Interviewer: The surface this nanobody covers is a mostly helical patch of a pentatricopeptide repeat-containing protein from Fagaceae, with hydrophobic side chains beside acidic ones.

The target is: MQACGQLPDPQTYAILLDGLCKNKKIGEAMTLFQEMEDKNLDHNILFYNILMDSMCNAGELTTAREIFNSLLEKGLQPDVRTYTIMIKGFCKEGLIDEASELLEKMDGNHFSPDDRTYNTIIQGLLQQNETAKAMELIKIMVDKGFSANATTASMLVDLLSANPGDKALQELLHY

The starting nanobody is: DVQLQASGGGSVQAGGSLRLSCVASQNVLSSYNVGWYRQVPGSQRERVALILFSYPVYAGSVEGRFTISRDNAKNSIYLQMNNLKPEDSAVYYCRARAGQIYWGQGTQVTVSS

How do they meet?

Designer: Numbering each chain sequentially, the binder's CDR2 lies over the target's Ile26, Met30, Phe33 and Ile67. Tyr32 and Asn33 in CDR1 hydrogen-bond to target Glu37, while Arg95 and Arg97 in CDR3 form salt bridges with target Asp38. All structures and binding effects here are computed rather than measured, and may be mistaken.

Interviewer: Each design puts substitutions into the parent sequence, the best binder so far. Tell me what Tyr55→Lys does to affinity for the target.

Designer: Leaves it about unchanged, in the prediction. Tyrosine rests against target Ile26, Gly27 and Met30. Lysine keeps only Ile26 but adds a salt bridge to target Glu60, perhaps offsetting the lost packing. The parent sequence stays.

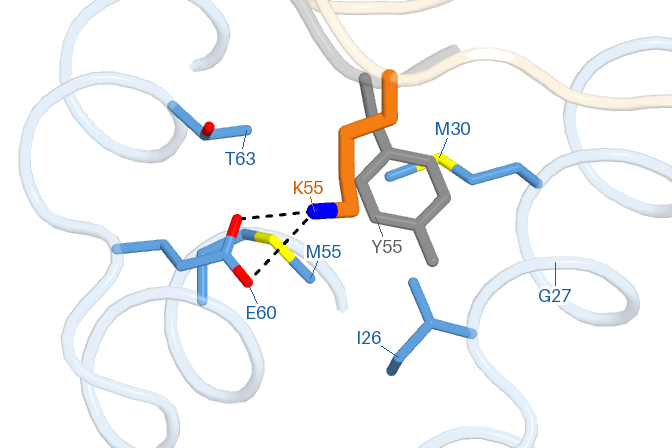
Tyr55→Lys near target Ile26, Met30 and Glu60, with the old side chain gray, the new one orange and target residues blue. In every panel, a dashed line is a polar contact in that particular model; the discussion ignores those that don't recur across predictions.

Interviewer: True or false: Tyr55→Leu/Arg97→His makes the nanobody a weaker binder.

Designer: True, it is predicted to be far weaker. The variant cannot be placed reliably, so its contacts are unknown. Histidine is shorter than arginine and mostly uncharged, a doubtful partner for target Glu37 and Asp38, but either substitution could be responsible.

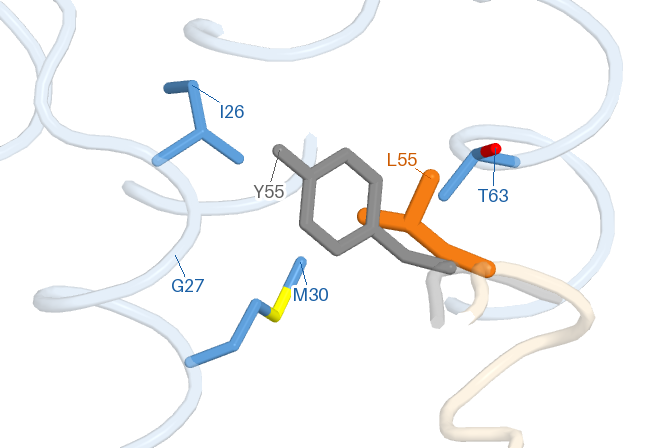
Tyr55→Leu with target Ile26, Gly27, Met30 and Thr63.

Interviewer: Is Phe53→Asn/Tyr55→Phe something I'd regret ordering, binding-wise?

Designer: Probably; modelled binding gets worse, and the pose is uncertain. Phe53 lies against target Phe33 and Ile67, where a small polar amide seems a poor replacement. Position 55 loses its hydroxyl too, so the effects can't be separated.

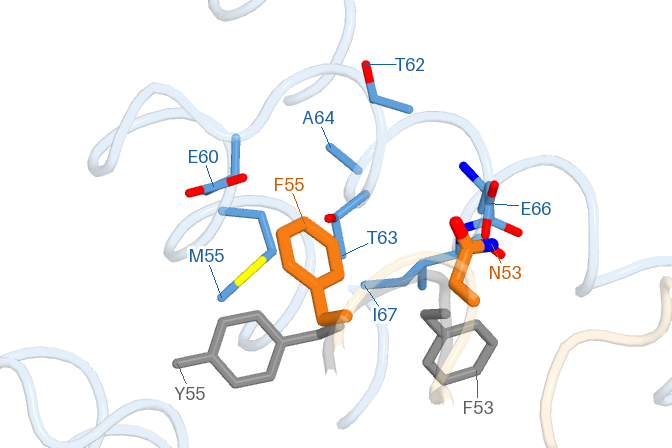
Phe53→Asn/Tyr55→Phe laid onto the parent's pose, near target Met55, Glu66 and Ile67.

Interviewer: Tell me what Phe53→Val/Arg97→His does to affinity.

Designer: Lowers it sharply in the prediction, again with no dependable pose. Valine is hydrophobic but may be too short to span target Phe33 and Ile67. His97 appears in both large losses so far, though never alone.

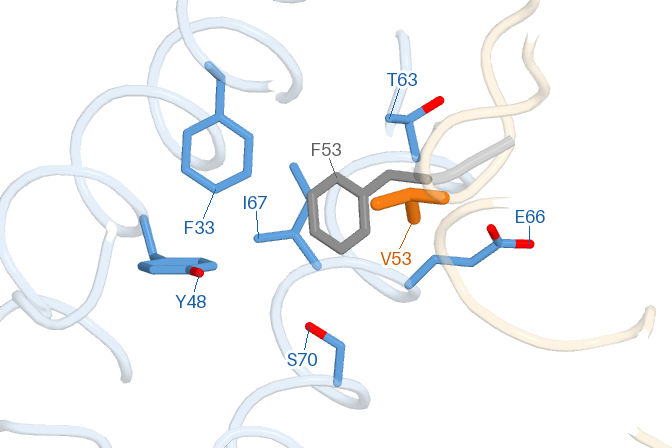
Phe53→Val laid onto the parent's pose, among target Phe33, Tyr48 and Ile67.

Interviewer: True or false: Tyr55→Met weakens binding.

Designer: False; predicted binding barely shifts. Methionine keeps target Ile26 and Met30 and trades Gly27 for Thr63. As with lysine, a long, flexible chain seems able to stand in for the ring. We still keep the starting sequence.

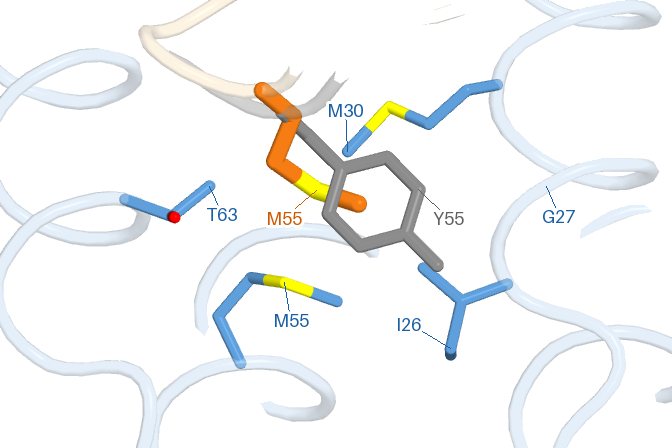
Tyr55→Met beside target Ile26, Met30 and Thr63.

Interviewer: Would I regret ordering Leu52→Met/Pro56→Ile?

Designer: No, predicted binding improves greatly, and this becomes the parent sequence. Leu52 touches target Met30, while the longer methionine also reaches Gln34. In the binder's framework, Tyr37 and Arg47 gain hydrogen bonds to that glutamine, and Arg47 settles against target Thr31. Neither residue at 56 has a lasting target contact, but removing proline could let the loop adjust, so the credit belongs to the pair.

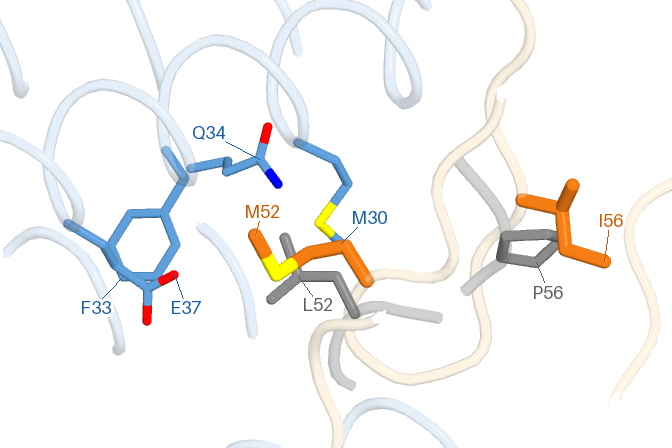
Leu52→Met/Pro56→Ile with target Met30, Phe33 and Gln34.

Interviewer: Tell me what Arg97→Thr does to affinity.

Designer: Lowers it, as modelled. Arginine forms salt bridges with target Glu37 and Asp38 and hydrogen-bonds to the Glu37 backbone. Threonine makes no stable contact, and binder Tyr32 loses its hydrogen bonds to target Glu37 and Lys74. This lone substitution suggests the acidic patch needs a long, positive side chain here.

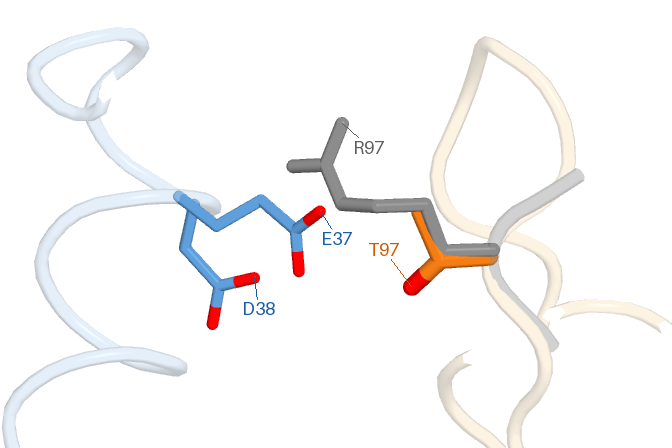
Arg97→Thr opposite target Glu37 and Asp38.

Interviewer: True or false: Asn33→Ala/Phe53→Asp makes a weaker binder.

Designer: True, far weaker by prediction, and without a trustworthy pose. Alanine cannot make Asn33's side-chain hydrogen bonds to target Gln34 and Glu37. Aspartate puts a negative charge where the ring meets target Phe33, Ile67 and the acidic Glu66. Either could be costly.

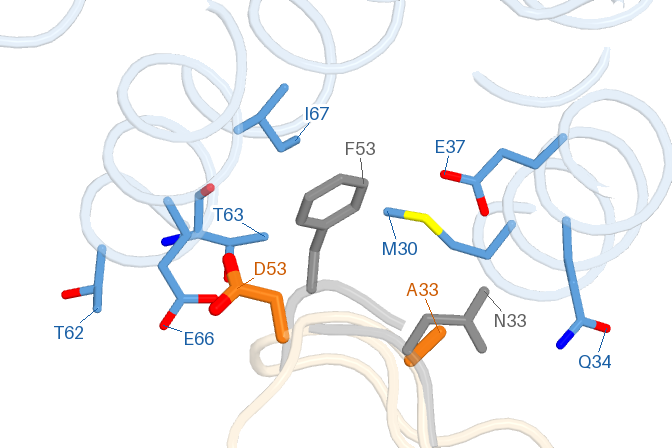
Asn33→Ala/Phe53→Asp laid onto the parent's pose, with target Gln34, Glu37, Glu66 and Ile67.

Interviewer: Is Leu50→Pro/Gly99→Lys an order I'd regret?

Designer: Probably; computed binding gets much worse. Proline still touches target Gln34, and lysine, like glycine, only grazes target Glu73, so the direct contacts explain little. However, binder Arg47 loses its hold on target Thr31, Gln34 and Glu35. Proline may distort the strand nearby, though lysine could contribute.

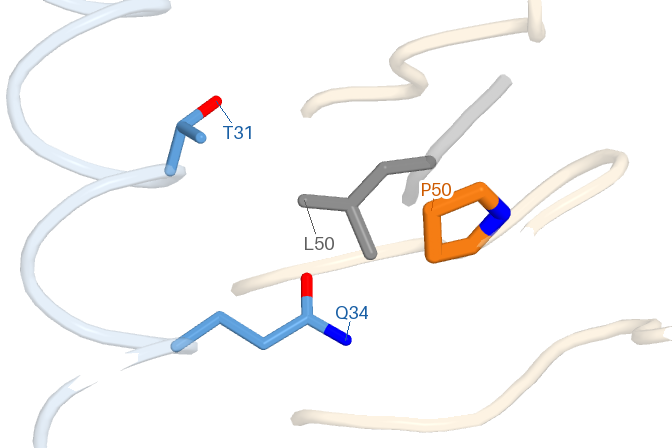
Leu50→Pro beside target Thr31 and Gln34.

Interviewer: Tell me what Phe53→Trp does to affinity.

Designer: Raises it, in the prediction, so it joins Met52 and Ile56 in the parent sequence. Tryptophan keeps phenylalanine's contacts with target Phe33, Glu66 and Ile67, extends to Met30 and Tyr48, and hydrogen-bonds to Ser70. The larger ring probably fills this hydrophobic site better, while its NH offers a donor that phenylalanine lacks. Binder Tyr55 also trades target Gly27 for target Met55.

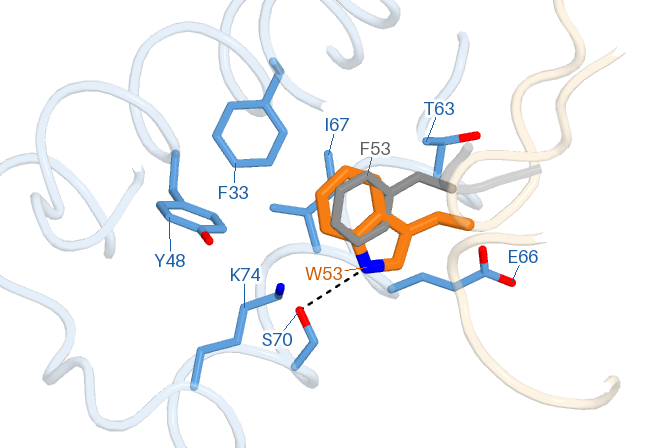
Phe53→Trp among target Phe33, Tyr48, Ile67 and Ser70.

Interviewer: True or false: Tyr55→Leu, on its own, weakens this binder.

Designer: True, it is expected to be weaker. Leucine keeps the target's Met30 and Met55 and adds Thr63, but loses Ile26, and binder Trp53 drops its hydrogen bond to target Ser70. Lysine and methionine both reach Ile26 in the starting background, so leucine may simply be too short.

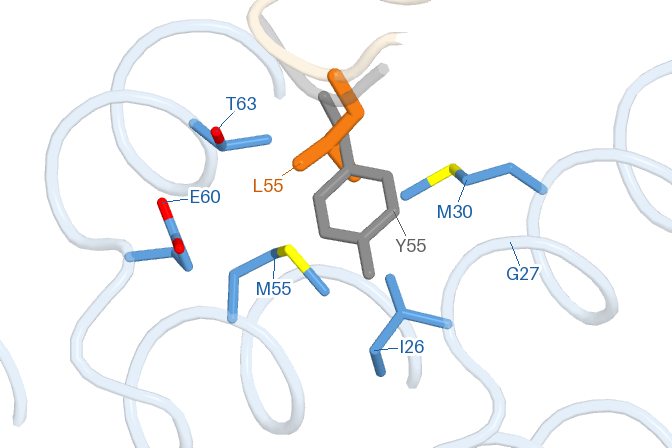
Tyr55→Leu near target Ile26, Met30, Met55 and Thr63.

Interviewer: Would I regret ordering Leu50→Phe/Ile101→Val?

Designer: Not really; predicted binding is about the same. Phenylalanine adds target Met30 and Thr31 to leucine's contact with Gln34, while the shorter valine nearly loses isoleucine's contact with target Asp38. These may cancel, or neither may matter much. The parent sequence stands.

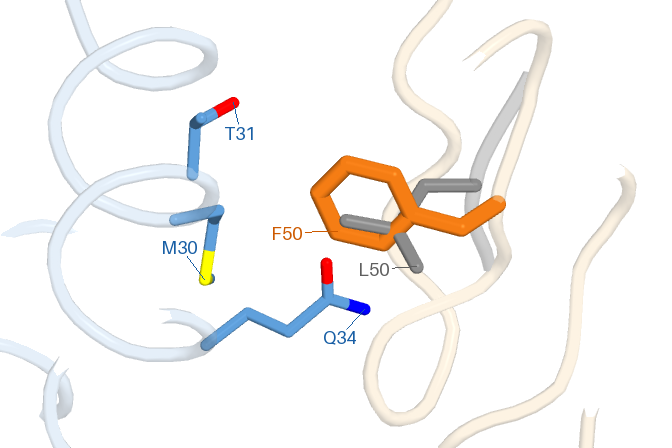
Leu50→Phe against target Met30, Thr31 and Gln34.

Interviewer: Tell me what Leu50→His/Arg95→His does to affinity.

Designer: Lowers it steeply, as computed. His50 stays against target Gln34 and hydrogen-bonds to it, but binder Tyr37 loses its own bond there. His95 gives up arginine's salt bridge to target Asp38, and binder Arg47 picks up that acid while leaving target Thr31. The missing charge is a plausible cause, though it isn't isolated.

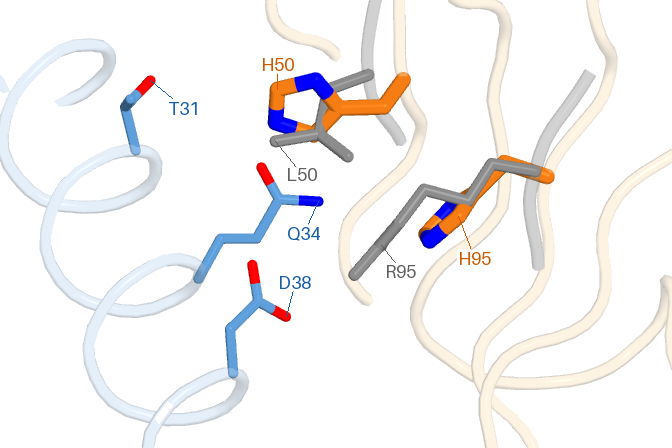
Leu50→His/Arg95→His with target Thr31, Gln34 and Asp38.

Interviewer: True or false: Tyr32→Gly/Tyr55→Pro makes a weaker binder.

Designer: True, much weaker in the model. Glycine forfeits Tyr32's packing and hydrogen bonds with target Glu37 and Lys74. Proline keeps target Ile26 and Met30 but loses target Met55. Binder Trp53's bond to target Ser70 and Ser54's backbone bond to target Glu66 also go, so proline may bend CDR2 on top of the loss in CDR1.

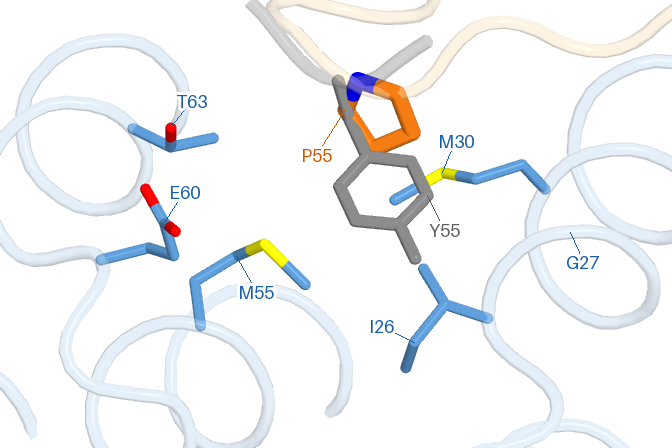
Tyr55→Pro near target Ile26, Met30 and Met55.

Interviewer: Is Trp53→Asn/Val57→Asn something I'd regret ordering?

Designer: Probably; predicted binding falls a long way, and no pose is convincing. Tryptophan's broad contact around target Phe33 and Ile67, and valine's with target Gly27, are both handed to small polar amides. Losing hydrophobic surface is a likely reason, but I can't apportion it.

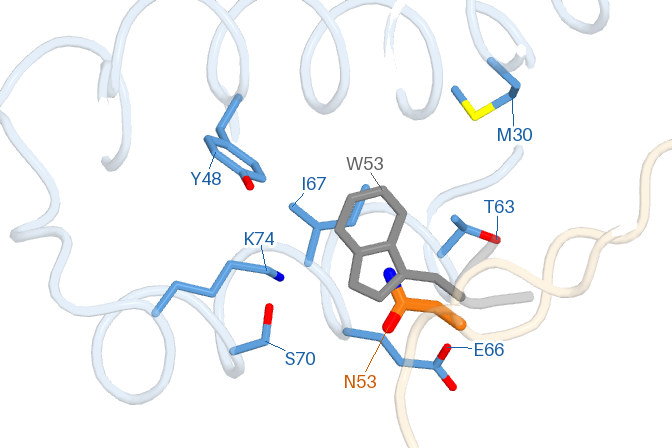
Trp53→Asn among target Met30, Tyr48, Ile67 and Ser70.

Interviewer: Tell me what Ser54→Thr/Ile101→His does to affinity.

Designer: Lowers it greatly, by prediction. Serine hydrogen-bonds to target Glu66 through both side chain and backbone, whereas threonine bonds to target Thr63 instead. His101 leaves target Asp38 for a hydrogen bond to target Asn40, and binder Tyr32 loses its bonds to target Glu37 and Lys74. The new bonds apparently don't repay the old, whichever substitution drives the shift.

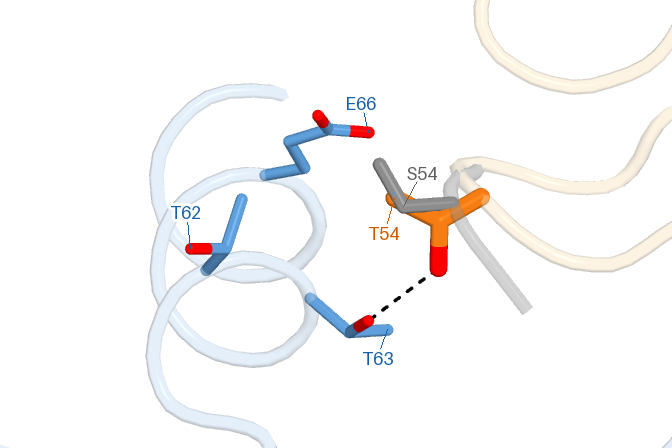
Ser54→Thr beside target Thr62, Thr63 and Glu66.

Interviewer: True or false: Trp53→Ile weakens binding.

Designer: True, it is predicted to be far weaker, and its placement is uncertain. Isoleucine can neither match the ring's spread from target Met30 to Ile67 nor hydrogen-bond to Ser70. Since it is the only substitution, hydrophobicity alone seems insufficient here.

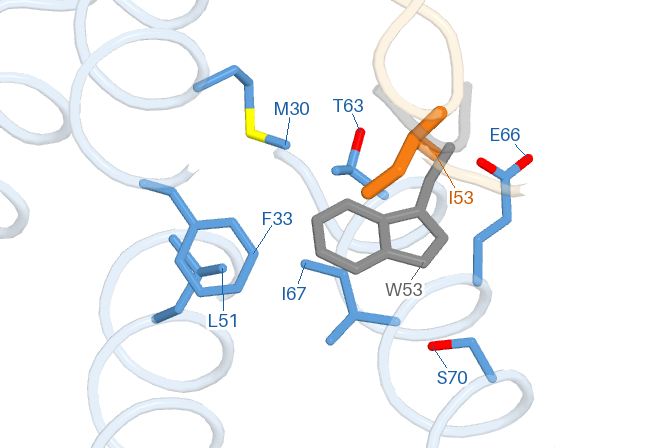
Trp53→Ile among target Met30, Phe33, Ile67 and Ser70.

Interviewer: Which design comes out best overall?

Designer: The one carrying Leu52→Met/Phe53→Trp/Pro56→Ile. It is predicted to bind far better than the start, with moderate confidence in its interface.

Its sequence is: DVQLQASGGGSVQAGGSLRLSCVASQNVLSSYNVGWYRQVPGSQRERVALIMWSYIVYAGSVEGRFTISRDNAKNSIYLQMNNLKPEDSAVYYCRARAGQIYWGQGTQVTVSS

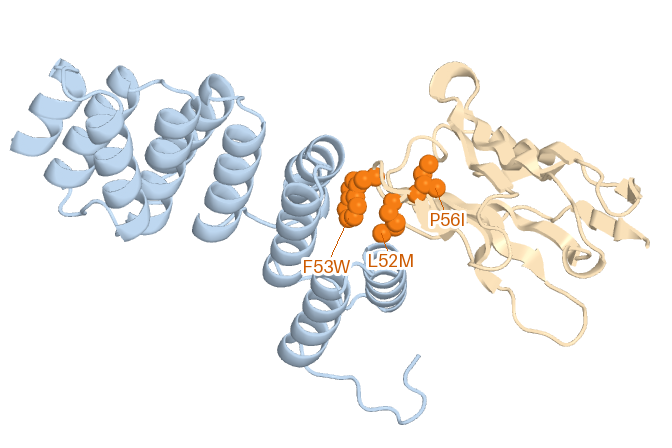
The whole final complex, with the target pale blue, the binder pale orange and the side chains that differ from the start as orange spheres.

Interviewer: So what does this target want from a binder?

Designer: The predictions favor a large aromatic at binder position 53, with tryptophan the best tried, against target Met30, Phe33, Tyr48 and Ile67. They favor Met52 together with Ile56, and tyrosine at 55, where long, flexible chains are tolerated in the starting background. Position 50 appears to accept leucine or phenylalanine.

Around that core, they favor keeping Arg97 for target Glu37 and Asp38. With less direct evidence, they also support Arg95 facing Asp38, the hydrogen bonds from Tyr32 and Asn33 to Glu37, and those from Ser54 to target Glu66. Framework Tyr37 and Arg47 add bonds to target Gln34. They argue against smaller or acidic residues at 53, leucine at 55 and shortening or neutralizing the arginines, and, more tentatively, against proline at 50 or 55.